Designing a minibinder for a phage XkdN-like protein

The target is a phage XkdN-like protein from Desulfosporinus, or possibly one domain of it. The site spans helices and an adjoining loop, where hydrophobic side chains lie among charged and polar ones. Everything said here about structures and binding comes from computer prediction, with nothing measured.

Target sequence: MLPVIYKLDQDRTLKLGFRGIARLEKVFGANVDKWNLKELSFEQIAEILAEALRREIPDITADKVMDLVDDYSDINTAIKKTFECINETFGKNEETAVEKSQTTPPEVVN

Starting binder, 83 residues long: SEEIERLIREAERLLREGDRRARGSPTLRKHVEFNRREFREALEAYRSGRVSPREALKEFEQLILRIEYMLNVIIRQAEAAAQ

This is the structural model for those sequences.
Amino acid sequence: MLPVIYKLDQDRTLKLGFRGIARLEKVFGANVDKWNLKELSFEQIAEILAEALRREIPDITADKVMDLVDDYSDINTAIKKTFECINETFGKNEETAVEKSQTTPPEVVN
Amino acid sequence: SEEIERLIREAERLLREGDRRARGSPTLRKHVEFNRREFREALEAYRSGRVSPREALKEFEQLILRIEYMLNVIIRQAEAAAQ
């Protein structure tokens, strides 16, 4: 799984772990497989980014995320980074591990 | 590959839909241009061989998702606000 770096007030690592996903499911009132990514509200984007930033900014909130995006970024980049983070969390990232270690096969099994 | 070429055609179609719906709005045109630039970069990386077909596939799937978000949320909300 590749790190997702989002340049805000500084380069921040986005990471959405199991706990973050569980919290988002409670906030959205729906399991992650029912999220319609094509229809997420801007508020939902901010909530996802807040959970992804919490490891670096423990008291982050969606409101603070919106401030950071307004001050240091833009809405298009925020959307891109949100979808990158979701894809790295739920995507077929085992392909990336296999590709990087094609010359060292024993570790690749998953 | 066949699948990648289908995604390229789909991205082009969706971006043209964005062009049409953003007509007359500088703000909406900026959103379309952002996604078009991302598409051009992905296309260049694929056609030049700088990325593997597997990585290109992932990138085009991500691009289509973002272009669809632009159409379904950003542009649709602006159209509703203009009513």

The binder's helix 2 meets target N76 and K80, while helix 3 runs along the target's L37 to F42 stretch and reaches I79, K80, F83 and N87. Each mutant is built on and compared with the baseline, the best design so far.

What do R54Y and E68F do on helix 3? R54 has no steady target contact, while E68 forms a salt bridge with target K38. The mutant is predicted to bind worse. In a shifted pose, Y54 hydrogen-bonds to the backbone of target E94, and F68 still touches K38. Losing the charge pair probably outweighs the new bond.

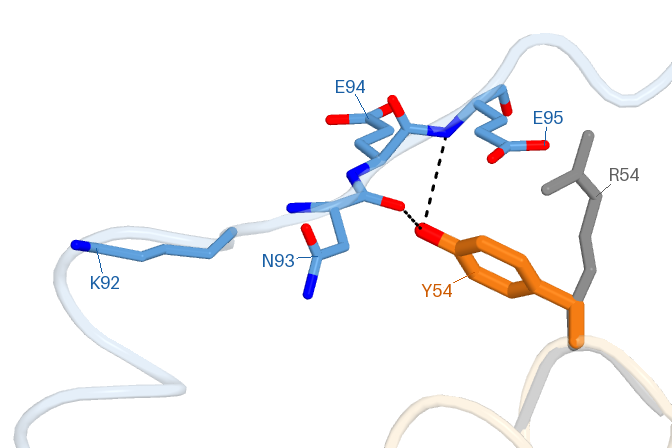
R54Y near target E94, with the old binder overlaid on the new pose, the old side chain gray, the new one orange and target residues blue. The close-ups each come from a single predicted structure, whose polar contacts are dashed; the description keeps to bonds found in a majority of the models.

How about E55D, Q62I and Y69F? E55 has no regular partner, Q62 touches target N87, and Y69 nestles among target K38, L40, F42, I79 and F83, hydrogen-bonding to L40's backbone. By the model, binding is less likely. The pose moves, and F69 adds target I45 but lacks the hydroxyl for that bond, a plausible cause.

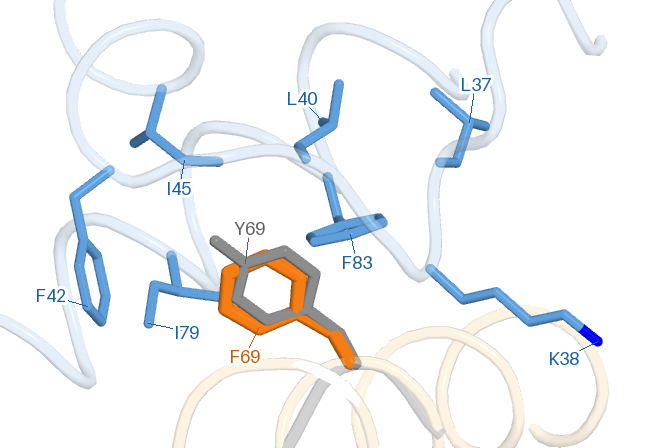
Y69F among target L40, F42, I45 and F83, with the old binder overlaid.

What happens with L65G and R66H, midway along helix 3? L65 rests on target L37, K38 and F83, and R66 on target K80 and F83. Predicted binding is far worse, and no reliable pose emerges. Glycine removes a hydrophobic side chain and tends to loosen helices, which may contribute.

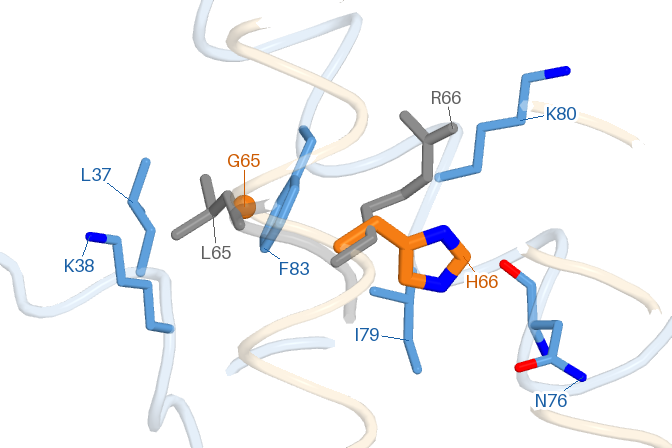
L65G and R66H near target L37, K38, K80 and F83.

And K58E with Q62Y? K58 only grazes target K92, and Q62 lies against target N87. This mutant is far less likely to bind, by the model. It cannot be placed with confidence, so contacts cannot say whether the reversed charge or the bulky ring is responsible.

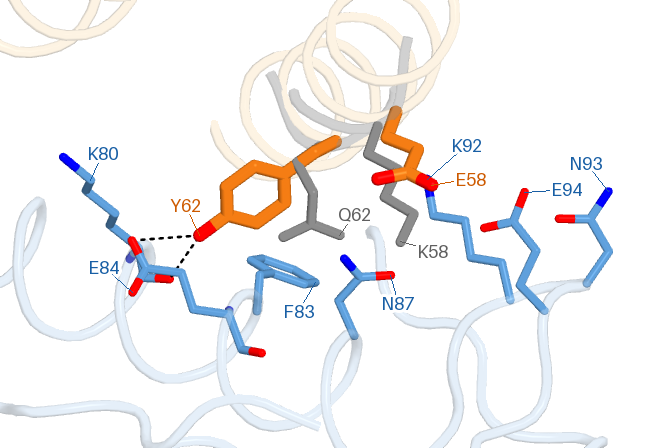
K58E and Q62Y near target F83, N87 and K92.

What comes of F34N and K58Q? F34, on helix 2, leans on target N76, while K58 skims target K92. The pair is predicted to bind worse. N34 hardly reaches N76, and Q58 makes only glancing contacts. The lost ring packing may matter more than a new salt bridge from binder R54 to target E99.

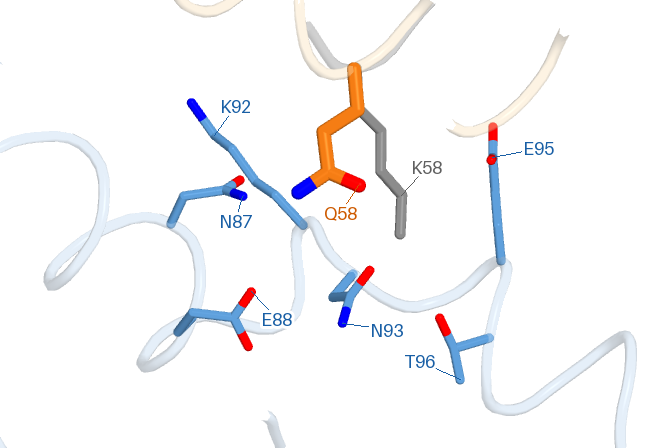
K58Q near target N87, E88, K92 and N93.

How do H31I, L65Y and Q77L fare? H31 hydrogen-bonds to target N76, L65 covers target L37, K38 and F83, and Q77 brushes target F42. The model makes binding far less likely and settles on no trustworthy pose. Isoleucine cannot keep the hydrogen bond and tyrosine may crowd the leucine's spot, but neither effect is isolated.

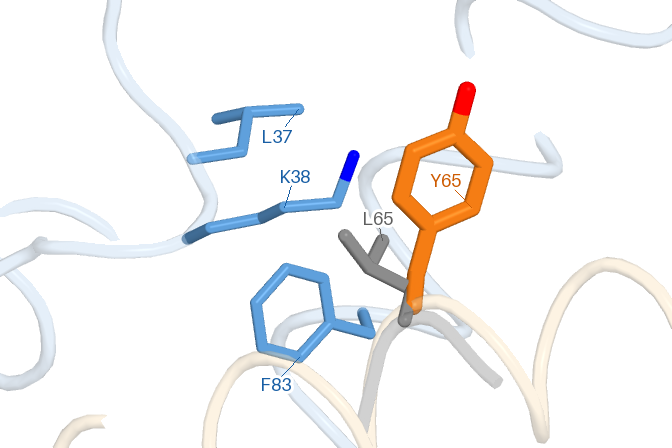
L65Y beside target L37, K38 and F83.

What if F34M joins E55D? Of the two old residues, only F34 has a steady partner, target N76. The result is predicted to bind worse. M34 still touches N76, but the pose shifts and binder E38 stops packing against target K80. A flexible chain may support this region less well than a ring.

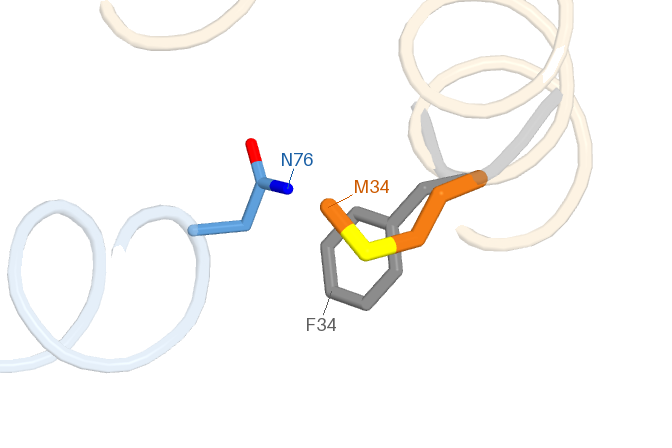
F34M beside target N76, with the old binder overlaid.

Where do E38S and L65M lead? E38, on helix 2, forms a salt bridge with target K80, and L65 contacts target L37, K38 and F83. Binding is far less likely, by the model. S38 loses steady contact, M65 misses K38, and binder Q62 leaves target N87. The broken salt bridge is a likely contributor.

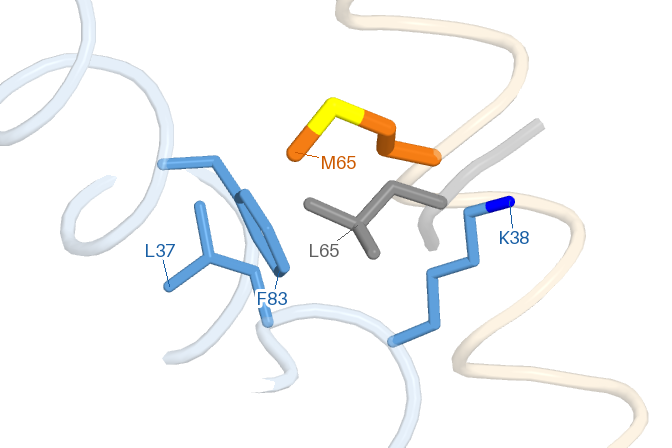
L65M beside target L37, K38 and F83.

What about K58R and Q62L? K58 barely reaches target K92, and Q62 sits on target N87. This mutant is predicted to bind better and becomes the baseline. R58 forms a salt bridge with target E88, and L62 touches target F83 as well as N87. The charge pair, the added hydrophobic contact or both could explain the gain.

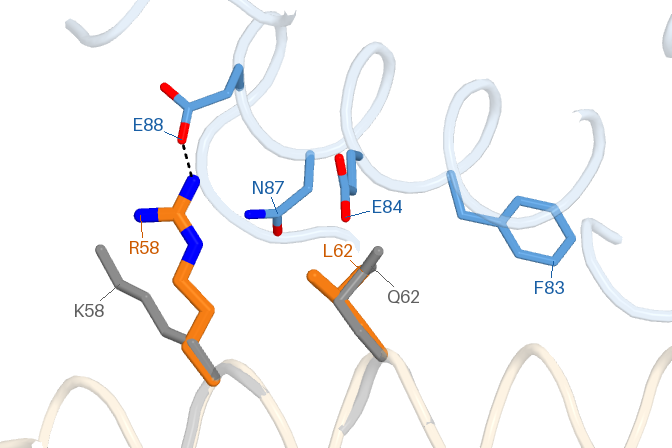
K58R and Q62L near target F83, N87 and E88, with the old binder overlaid.

What follows from R6H, H31F and F34T? R6, on helix 1, is off the interface, while H31 and F34 both engage target N76. Predicted binding is far worse. F31 touches target I75 and N76, and T34 keeps N76. However, the hydrogen bond from position 31 disappears, as does binder E38's packing on target K80, and both losses may count.

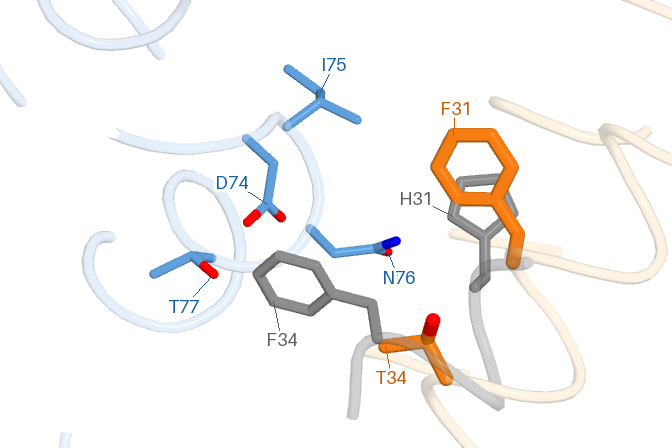
H31F and F34T near target I75 and N76.

How does the design respond to R58D, V73Y and Q77Y? R58 pairs with target E88, V73 touches target E39 and F42, and Q77 grazes F42. It is far less likely to bind, by the model. The salt bridge vanishes, and Y73 touches F42 while binder Y69 and I74 lose it. Aspartate probably suits the acidic E88 poorly, and Y73 may displace its neighbors.

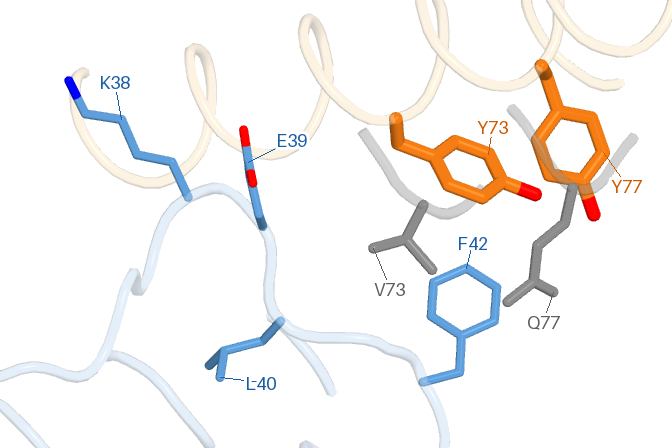
V73Y and Q77Y near target E39 and F42.

What do E3G, E61H and E68I bring? Among these glutamates, only E68 has a steady partner, target K38. The mutant is predicted to bind worse. I68 touches K38 without a salt bridge, and the shifted binder loses contacts with target E39 and F42. As with E68F, packing seems a poor substitute for charge.

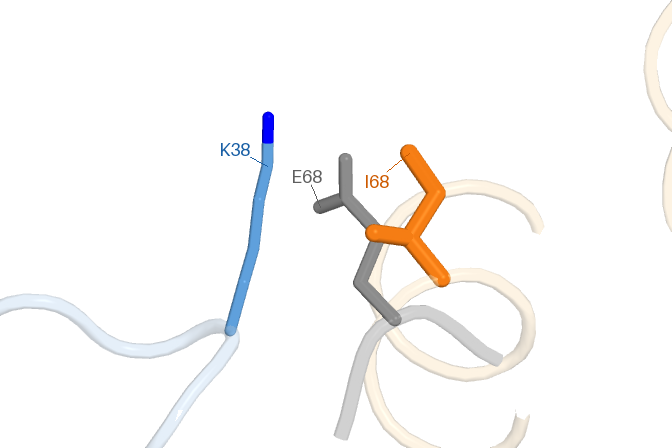
E68I beside target K38.

And E3A, R6L and F34M together? The two helix 1 residues make no lasting target contact, while F34 rests on target N76. The model finds binding far less likely. M34 keeps N76, but binder E38 again loses its packing on target K80. That modest change does not explain the size of the drop.

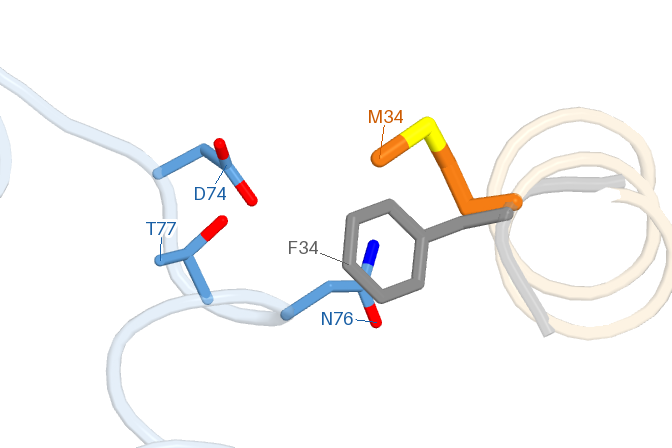
F34M near target D74, N76 and T77.

What is the effect of R23A with Y69H? R23, on helix 1, is outside the interface, while Y69 sits in the target's hydrophobic patch, bonded to the L40 backbone. Predicted binding is better, and both mutations enter the baseline. H69 loses target F42 but keeps the hydrogen bond that phenylalanine could not make. This suggests the bond matters, though the contacts do not explain the improvement.

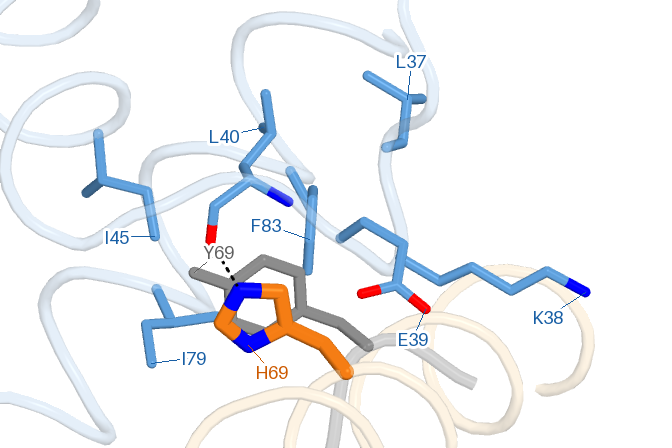
Y69H among target K38, L40, I79 and F83.

How do E38D and R66Y turn out? E38 packs and pairs with target K80, and R66 lies on target K80 and F83. The mutant is predicted to bind far worse. The shorter D38 keeps the salt bridge but loses the packing, while Y66 retains both neighbors. Glutamate's reach may matter, though the loss of arginine could too.

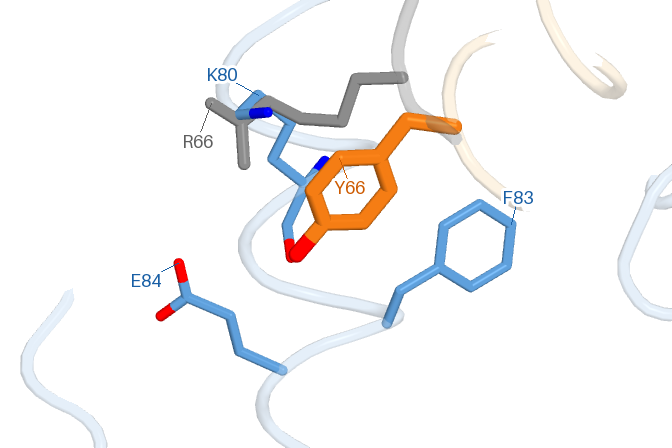
R66Y near target K80, F83 and E84.

What of R54M and L65I? R54 has no steady partner, and L65 touches target L37, K38 and F83. By the model, this version is less likely to bind. I65 loses K38, as methionine did, hinting that leucine's shape matters along with its hydrophobicity.

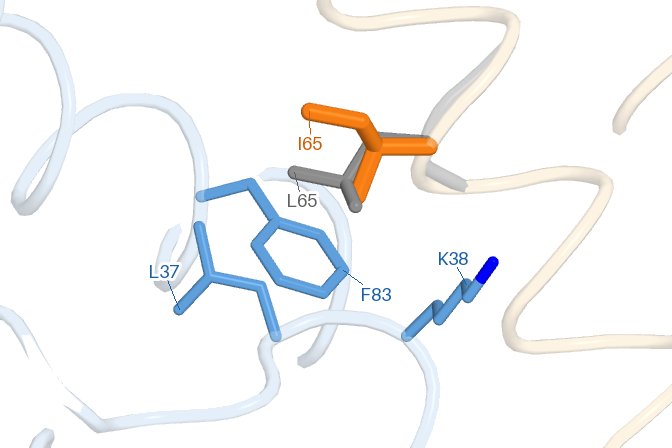
L65I beside target L37, K38 and F83, with the old binder overlaid.

What happens with T27R, E61R and H69W? T27 and E61 lack steady contacts, while H69 touches target K38, L40, I79 and F83. The mutant is predicted to bind better and takes over as the baseline. W69 keeps the backbone hydrogen bond and adds target E39, F42, I45 and I75. R27 has no steady partner and R61 only brushes target E94, so the larger ring is the likeliest cause, though it is not tested alone.

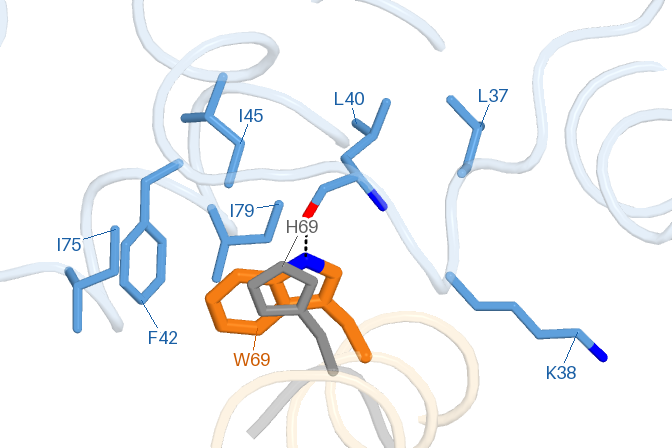
H69W among target L40, F42, I45, I75 and I79.

How about F34H and R54L? F34 lies on target N76, and R54 now grazes target E94. Predicted binding is about the same, so the baseline stays. H34 keeps N76, and L54 has no steady contact. Since mutants with asparagine, methionine or threonine at 34 all fall behind, a flat ring may be what suits this position.

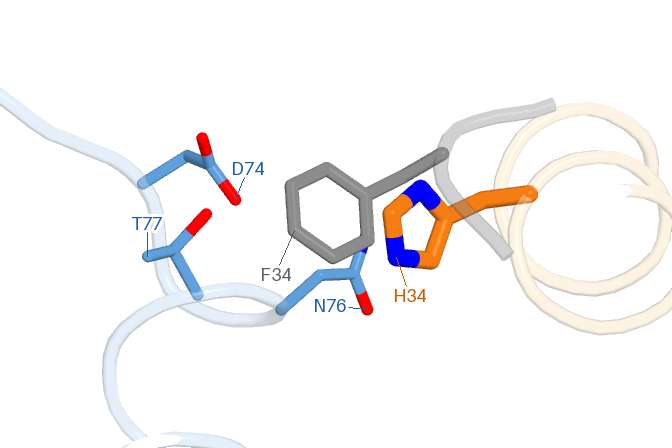
F34H near target D74, N76 and T77.

The best design carries R23A, T27R, K58R, E61R, Q62L and Y69W. It is predicted to bind far better than the starting binder, with a confidently modelled interface.

Final sequence: SEEIERLIREAERLLREGDRRAAGSPRLRKHVEFNRREFREALEAYRSGRVSPREALREFRLLILRIEWMLNVIIRQAEAAAQ

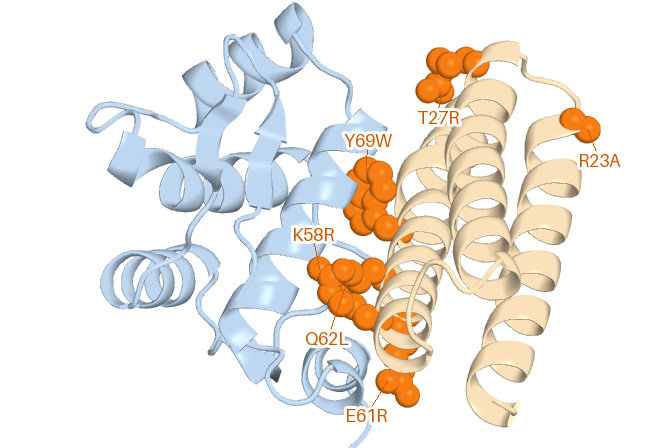
The final complex, with the target pale blue, the binder pale orange and side chains that differ from the start as orange spheres.

Against this target, the predictions favor a large ring at binder position 69 that fills the hydrophobic patch and donates a hydrogen bond to the backbone of target L40. They favor leucines at 62 and 65 against target F83, with arginine retained at 66. Around that core, binder E38, R58, E68 and R76 pair with target K80, E88, K38 and E39, respectively, while histidine at 31 and a flat ring at 34 meet target N76.

Because the mutations come in groups, each preference is an inference. Still, the predictions argue against removing the charges at binder positions 38, 58 and 68, shortening E38, reshaping L65, giving up the hydrogen bonds at 31 and 69, or putting tyrosine at 62, 66 or 73.